Substitutions in a nanobody against a Sulfurimonas protein

A tyrosine on one of the target's helices lay within reach of two different nanobody loops, in a site made of helical, strand and loop residues. The target was an N-terminal domain-containing protein from Sulfurimonas sp., possibly just one domain of it. All structures and binding effects here were computed estimates that would need confirming by experiment.

Target sequence: MQTQNNNTTEQRHYRKTVIELYTEAVDKVTSSRLSAQQVSASGNNFTGLNNNILANAQKELGYKSNVWFTEKQMQEQNLVQIDEDNYGVILFSTYLKDIEGTNRKEKALRFYKVFNKDALETIPL

Starting nanobody: QVQLVESGGGLVQAGGSLRLSCAASGSISSDSNVGWYRQAPGKQRELVAAIFGPDLTYYADSVKGRFTLSRDNAKNTVYLQMNSLKPEDTAVYYCNVDDDDFYWGQGTQVTVSS

Modelled complex:
């Protein structure tokens, strides 16, 4: 049901600021206290808040794998979600953002999605 | 394992100032996220101020212009200077560091009397 993500209610839900999303993640991670090590598809350890977000998601969603893919890494390895309604898990990073009307950049906080290996399959025939 | 110890809380009259300190027992990266949260009785914990990475600052609208967050990486310490305090700033203030691990302090009480 791809149209549910585009309806007015779904669009209003996605209008949360990155700070609101960050704070919600902090509260959830603090309550769960889960910190089991999580690993990127490239083999790097997640750290800090992002690691604990994924540790919590692994338990809540019942995943056995601790390996997580970005959308780009999924594309590179010909992977798709088993369930097309799986929207992934939100993580946080900083990046350099263009300052409008200039050639300067400033740091900004962003979110991005990752998907557990157990939620993925090779592109079906 | 890094431990965080807050200090500098207490009772102050409205319009007064306090400086909170959060001392880490070990080294914290200059690229870490550091912040102060507060929780008043019966309310949810809220982010008051943060430094994301080395230099991206955030302040909640309710404290902008009154509170200043800073870090001294050489001393592994994070500070919150709170000026023009109001009774609605009364809360337990918690320090948080998001580095290799995710750390909280024990909290320090700030009480602002009218």
């Amino acid at each position: 049901m791809q149209t549910q993500n585009n309806n007015t209610t779904e669009q209003r839900h996605y209008r949360k600021t990155v700070i609101e999303l960050y704070t919600e993640a902090v509260d959830k991670v603090t309550s769960s206290r889960l910190s089991a090590q999580q690993v990127s598809a490239s083999g790097n350890n997640f750290t800090g808040l992002n690691n604990n977000i994924l540790a919590n998601a692994q338990k809540e969603l019942g995943y056995k794998s601790n390996v997580w893919f970005t959308e780009k890494q999924m594309q590179e390895q010909n992977l798709v979600q088993i369930d097309e309604d799986n929207y992934g898990v939100i993580l946080f990073s900083t990046y350099l953002k263009d300052i409008e009307g200039t050639n300067r950049k400033e740091k900004a906080l962003r979110f991005y999605k990752v998907f557990n290996k157990d939620a993925l399959e090779t592109i079906p025939l | 394992q890094v431990q965080l110890v807050e200090s500098g809380g207490g009772l102050v009259q409205a319009g007064g100032s306090l400086r909170l300190s959060c001392a880490a027992s070990g080294s914290i990266s200059s690229d870490s996220n550091v912040g102060w949260y507060r929780q008043a009785p019966g309310k949810q914990r809220e982010l008051v101020a943060a430094i994301f990475g080395p230099d991206l600052t955030y302040y909640a609208d309710s404290v902008k212009g009154r509170f200043t967050l800073s870090r001294d990486n050489a001393k592994n310490t994070v500070y919150l200077q709170m000026n023009s305090l109001k009774p609605e700033d009364t809360a337990v203030y918690y320090c948080n560091v998001d580095d290799d691990d995710f750390y909280w302090g024990q909290g320090t009480q700030v009480t602002v009397s009218s």

Residues were numbered sequentially along each chain, without an antibody numbering scheme. The tyrosine was target Y22, met by F52 from the nanobody's CDR2 loop and D98 from CDR3. CDR2 also reached target I19 and the strand K107 to L109, while CDR3 ran along the target loop at G48. Framework residues Y37 and W104 lay against target V26. Each mutant was made from the running best and compared with it.

1. By the model's reckoning, F102R was a far weaker binder than the running best, then the starting design. In CDR3, F102 had packed against target V26, V29, G48 and L49, and with arginine there the nanobody could not be placed reliably. A charged side chain probably suited this nonpolar patch poorly.

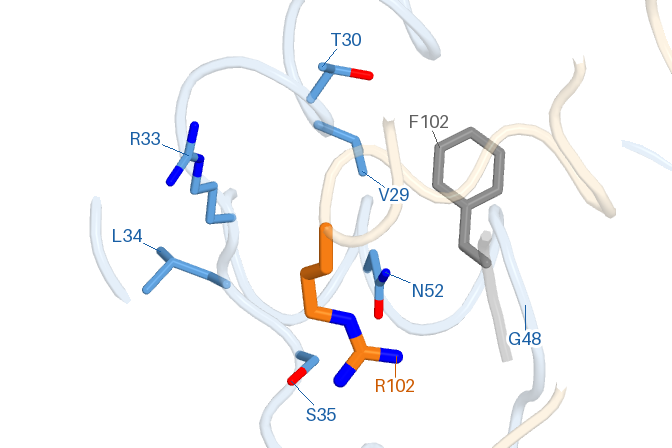
F102R laid onto the earlier pose near target V29, T30 and G48, with the old side chain gray, the new one orange and target residues blue. Only one of the repeated predictions is pictured each time, with dashes for its possible hydrogen bonds; the text follows the consensus of the predictions, so the two can differ.

2. F52D was flagged for a large predicted loss of affinity. The CDR2 phenylalanine had rested on target I19, Y22 and L109, bridging helix and strand, and the mutant gave no trustworthy binding arrangement. Aspartate removed the ring and added a charge, and this mutant alone could not separate the two effects.

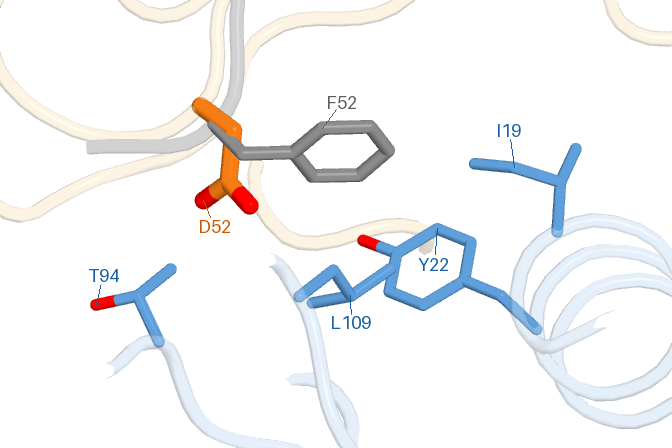
F52D laid onto the earlier pose, with target I19, Y22, T94 and L109.

3. D100M outperformed the running best in the prediction and took its place. This CDR3 position kept its backbone-to-backbone hydrogen bond with target G48, and methionine added packing against target T47. Either the extra contact or the removal of a negative charge could have helped.

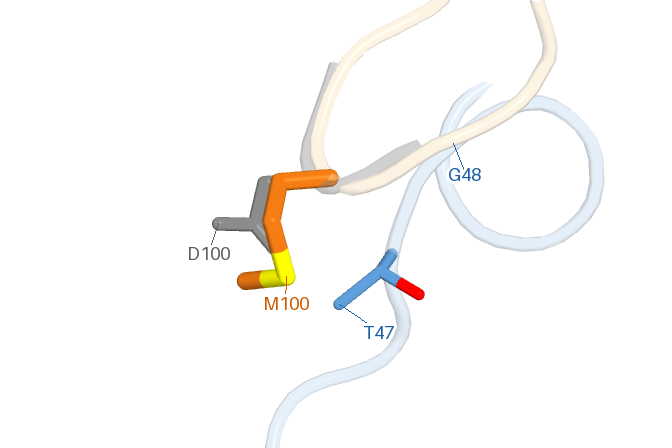
D100M beside target T47 and G48.

4. The model made D99L a much weaker binder than the running best. The backbone of D99, in CDR3, had hydrogen-bonded to that of target G48, which leucine only grazed. The neighboring M100 lost both its contacts, and F102 left target V26. New contacts, including a hydrogen bond from nanobody N33 to target Y22, did not compensate. Leucine appeared to disturb the fit of the whole loop.

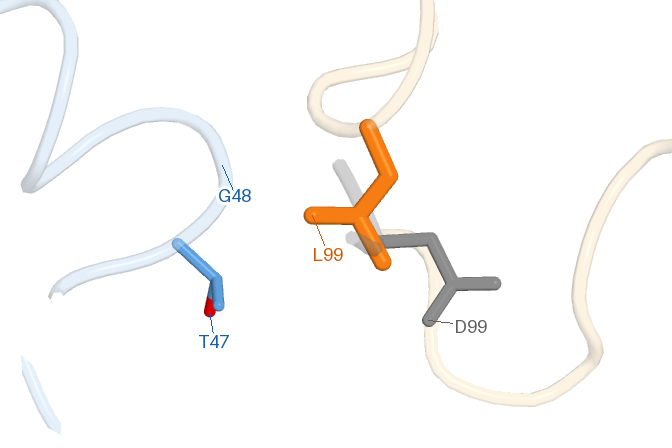
D99L with target T47 and G48.

5. F52A drew a flag for a steep drop in predicted affinity. Alanine was too short to replace the ring against target I19, Y22 and L109, and again no reliable pose emerged. Since this substitution added no charge, the two mutants at position 52 together suggested that the large nonpolar side chain itself was needed.

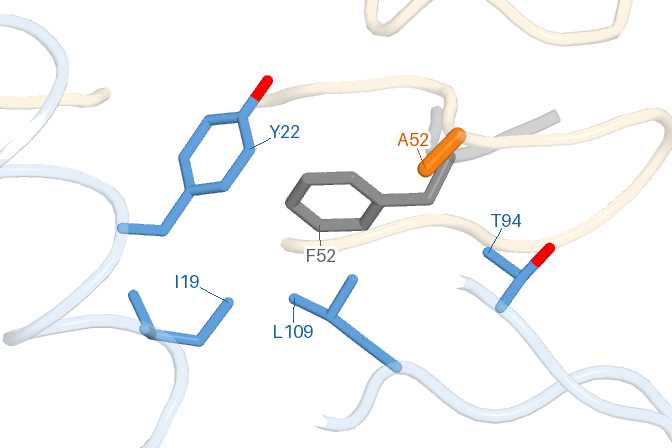
F52A laid onto the earlier pose, with target I19, Y22, T94 and L109.

6. When assessed, Y58S fell far short of the running best in modelled binding. Y58, in CDR2, had packed against target I19, and with serine the model could not settle on a complex. Serine retained a hydroxyl but no ring, so covering the isoleucine was probably the tyrosine's contribution.

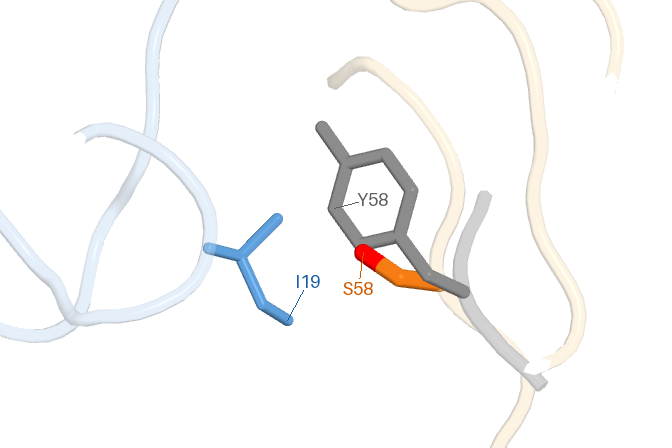
Y58S next to target I19.

7. D98N was reckoned a far weaker binder than the running best. Like aspartate, asparagine at this CDR3 position packed against target L49 and hydrogen-bonded to its backbone, but the adjacent D99 lost its bond to target G48. The amide is close in size to the carboxylate, yet it is neutral and swaps an acceptor for a donor, which may have unsettled the loop.

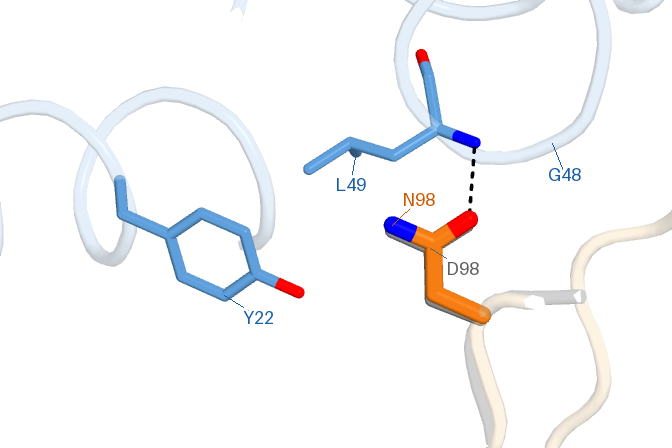
D98N among target Y22, G48 and L49.

8. The flag on L56S was a large computed loss of affinity. From CDR2, leucine had lain across target K107, A108 and L109. Serine exchanged all that packing for a hydrogen bond to the K107 backbone. The new bond was apparently poor compensation for nonpolar coverage of the strand.

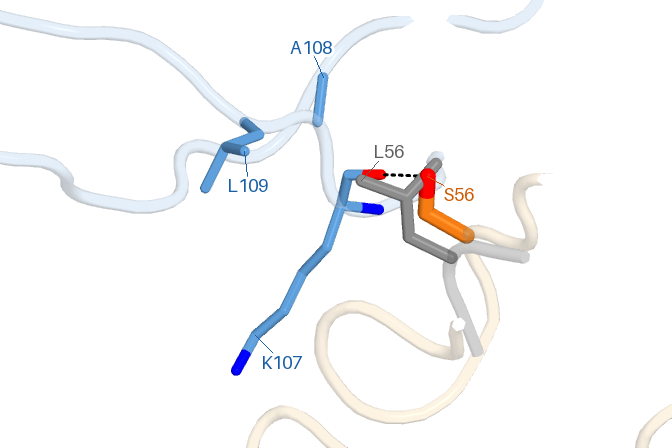
L56S beside target K107, A108 and L109.

9. D101G was predicted to outperform the running best, and it was carried forward alongside D100M. Both the old and the new CDR3 residue merely brushed target G48, so the contacts did not explain the gain. Shedding a charge or allowing the loop to turn more easily were possible reasons.

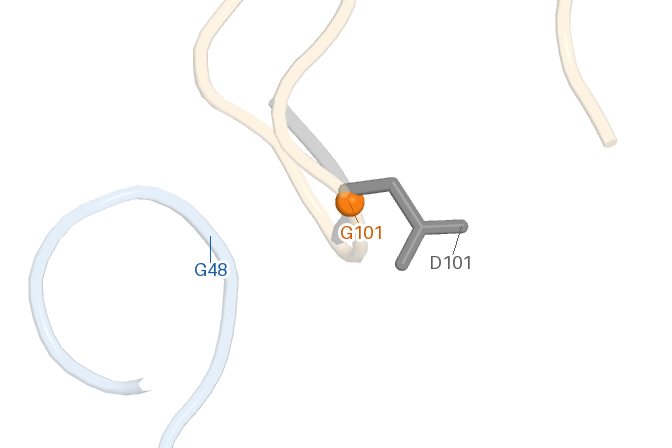
D101G near target G48.

10. By the model's estimate, D99S was about as good a binder as the running best, and it was not kept. Serine preserved the backbone hydrogen bond to target G48 that leucine had lost. This suggested that position 99 needed no negative charge, provided its main chain stayed in place.

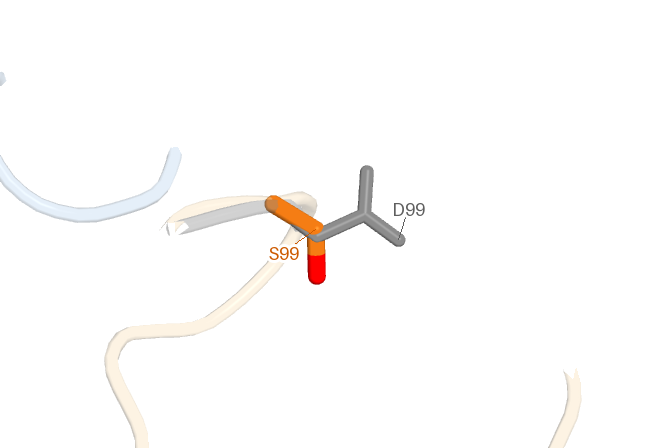
D99S, with no target residue close enough to be drawn.

11. P54G was flagged for a predicted affinity gain and became part of the running best. The CDR2 proline had packed against target K107, whereas glycine made no lasting contact. However, the backbone of nanobody G53 gained a hydrogen bond to K107, and D98 recovered one to target Y22 that had been present at the start. Releasing proline's constraint may have let the loop settle more favorably.

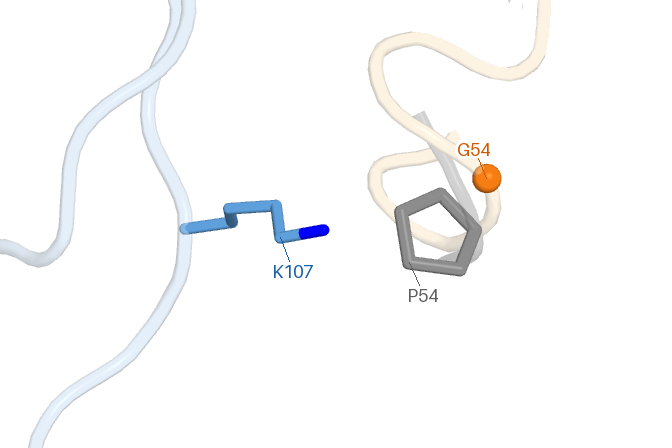
P54G near target K107.

12. On assessment, D98T underperformed the running best in computed binding. Threonine still hydrogen-bonded to target Y22 and packed against L49. It also packed on Y22 and bonded to L49 backbone to backbone, while nanobody D99 gained a bond to target T47. The added contacts did not account for the loss, but this result and D98N together pointed to a preference for the carboxylate.

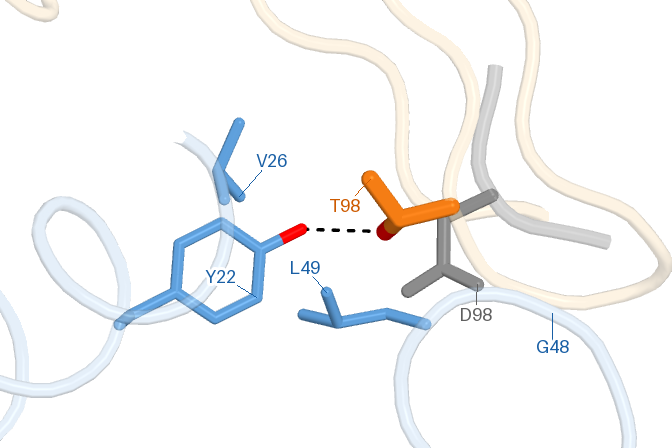
D98T among target Y22, V26, G48 and L49.

13. The model judged G53P a much weaker binder than the running best. Proline packed against target T94 and K107, but the glycine's backbone hydrogen bond to K107 disappeared. Further along CDR2, D55 lost its salt bridge and packing with that lysine, and L56 also lost touch with it. The rigid ring probably forced the loop into a less suitable shape.

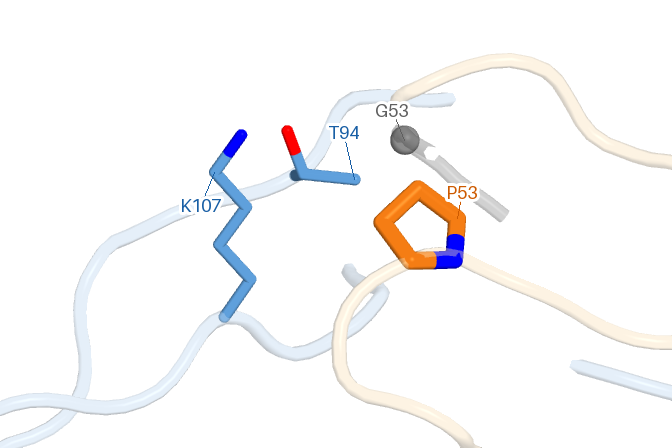
G53P with target T94 and K107.

14. M100N was flagged as making little difference to predicted affinity, so methionine stayed. Asparagine kept the backbone bond to target G48 but gave up the packing on T47. The earlier gain from D100M therefore seemed to owe more to removing aspartate's charge than to methionine's extra contact.

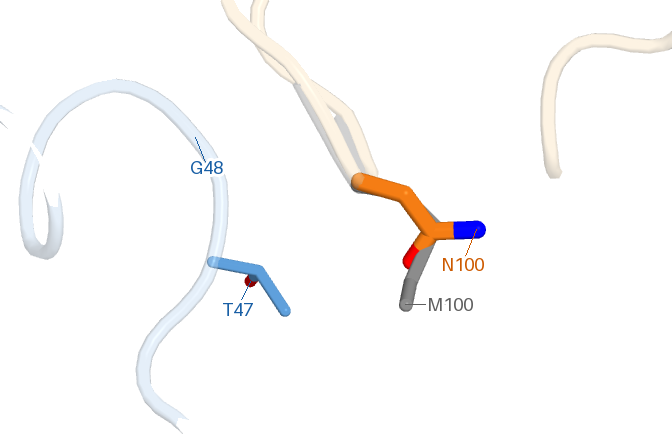
M100N beside target T47 and G48.

15. D99G performed far below the running best in the prediction. Glycine lost the backbone bond to target G48 and only skimmed L49, and the pose shifted. Nanobody M100 lost both its contacts and G53 its bond to target K107, while new contacts included a salt bridge from nanobody R45 to target D27. With leucine also disfavored and serine tolerated, a small polar side chain seemed best able to hold the loop's shape.

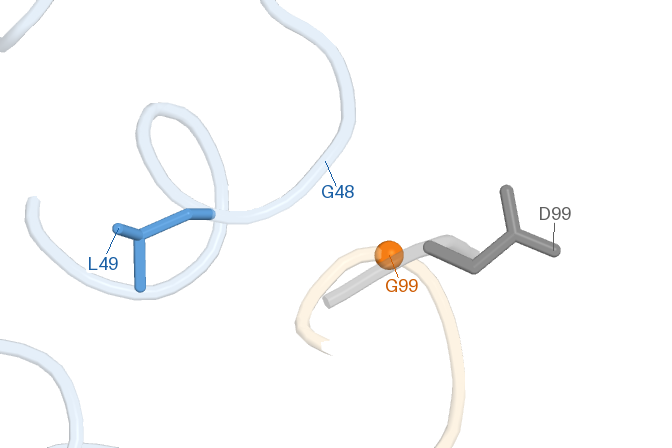
D99G with target G48 and L49, the old binder laid onto the new pose.

16. By the model's reckoning, D55E bound about as well as the running best, which remained unchanged. The longer CDR2 side chain still packed against target K107 but no longer formed the salt bridge. That particular ion pair thus appeared dispensable, although both residues tested were acidic.

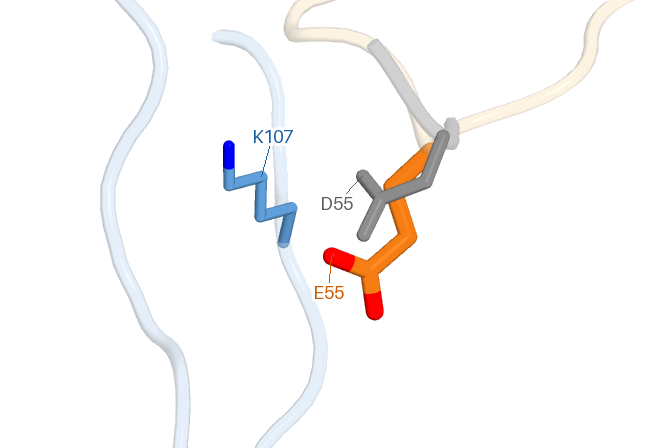
D55E next to target K107.

The best design overall was P54G/D100M/D101G. It was predicted to bind far better than the starting nanobody, and its interface was modelled with confidence.

Final nanobody: QVQLVESGGGLVQAGGSLRLSCAASGSISSDSNVGWYRQAPGKQRELVAAIFGGDLTYYADSVKGRFTLSRDNAKNTVYLQMNSLKPEDTAVYYCNVDDMGFYWGQGTQVTVSS

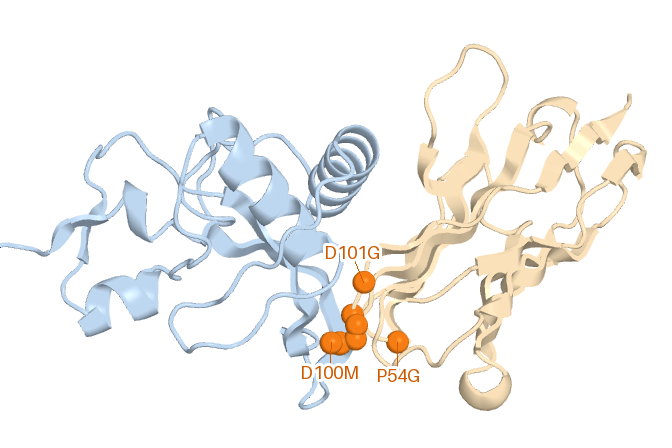
The final complex, with the target pale blue, the nanobody pale orange and the side chains that differ from the start as orange spheres.

For this target, the predictions favored large nonpolar or aromatic side chains at four nanobody positions: F52 against target I19, Y22 and L109, L56 along the strand, Y58 over I19, and F102 against V26, V29 and L49. The small or charged replacements tried there all brought large predicted losses. Framework Y37, L47 and W104 also touched the target helix but were never varied.

Around target Y22, G48 and L49, the predictions favored aspartate at nanobody position 98 and intact backbone hydrogen bonds from positions 99 and 100. That meant aspartate or serine at 99, avoiding leucine and glycine, with neutral methionine or asparagine at 100 and glycine over aspartate at 101. Near target K107, they favored glycine over proline at both 53 and 54, and accepted either acidic residue at 55. Extra contacts alone were a poor guide, especially when they came at the cost of a loop's backbone bonds.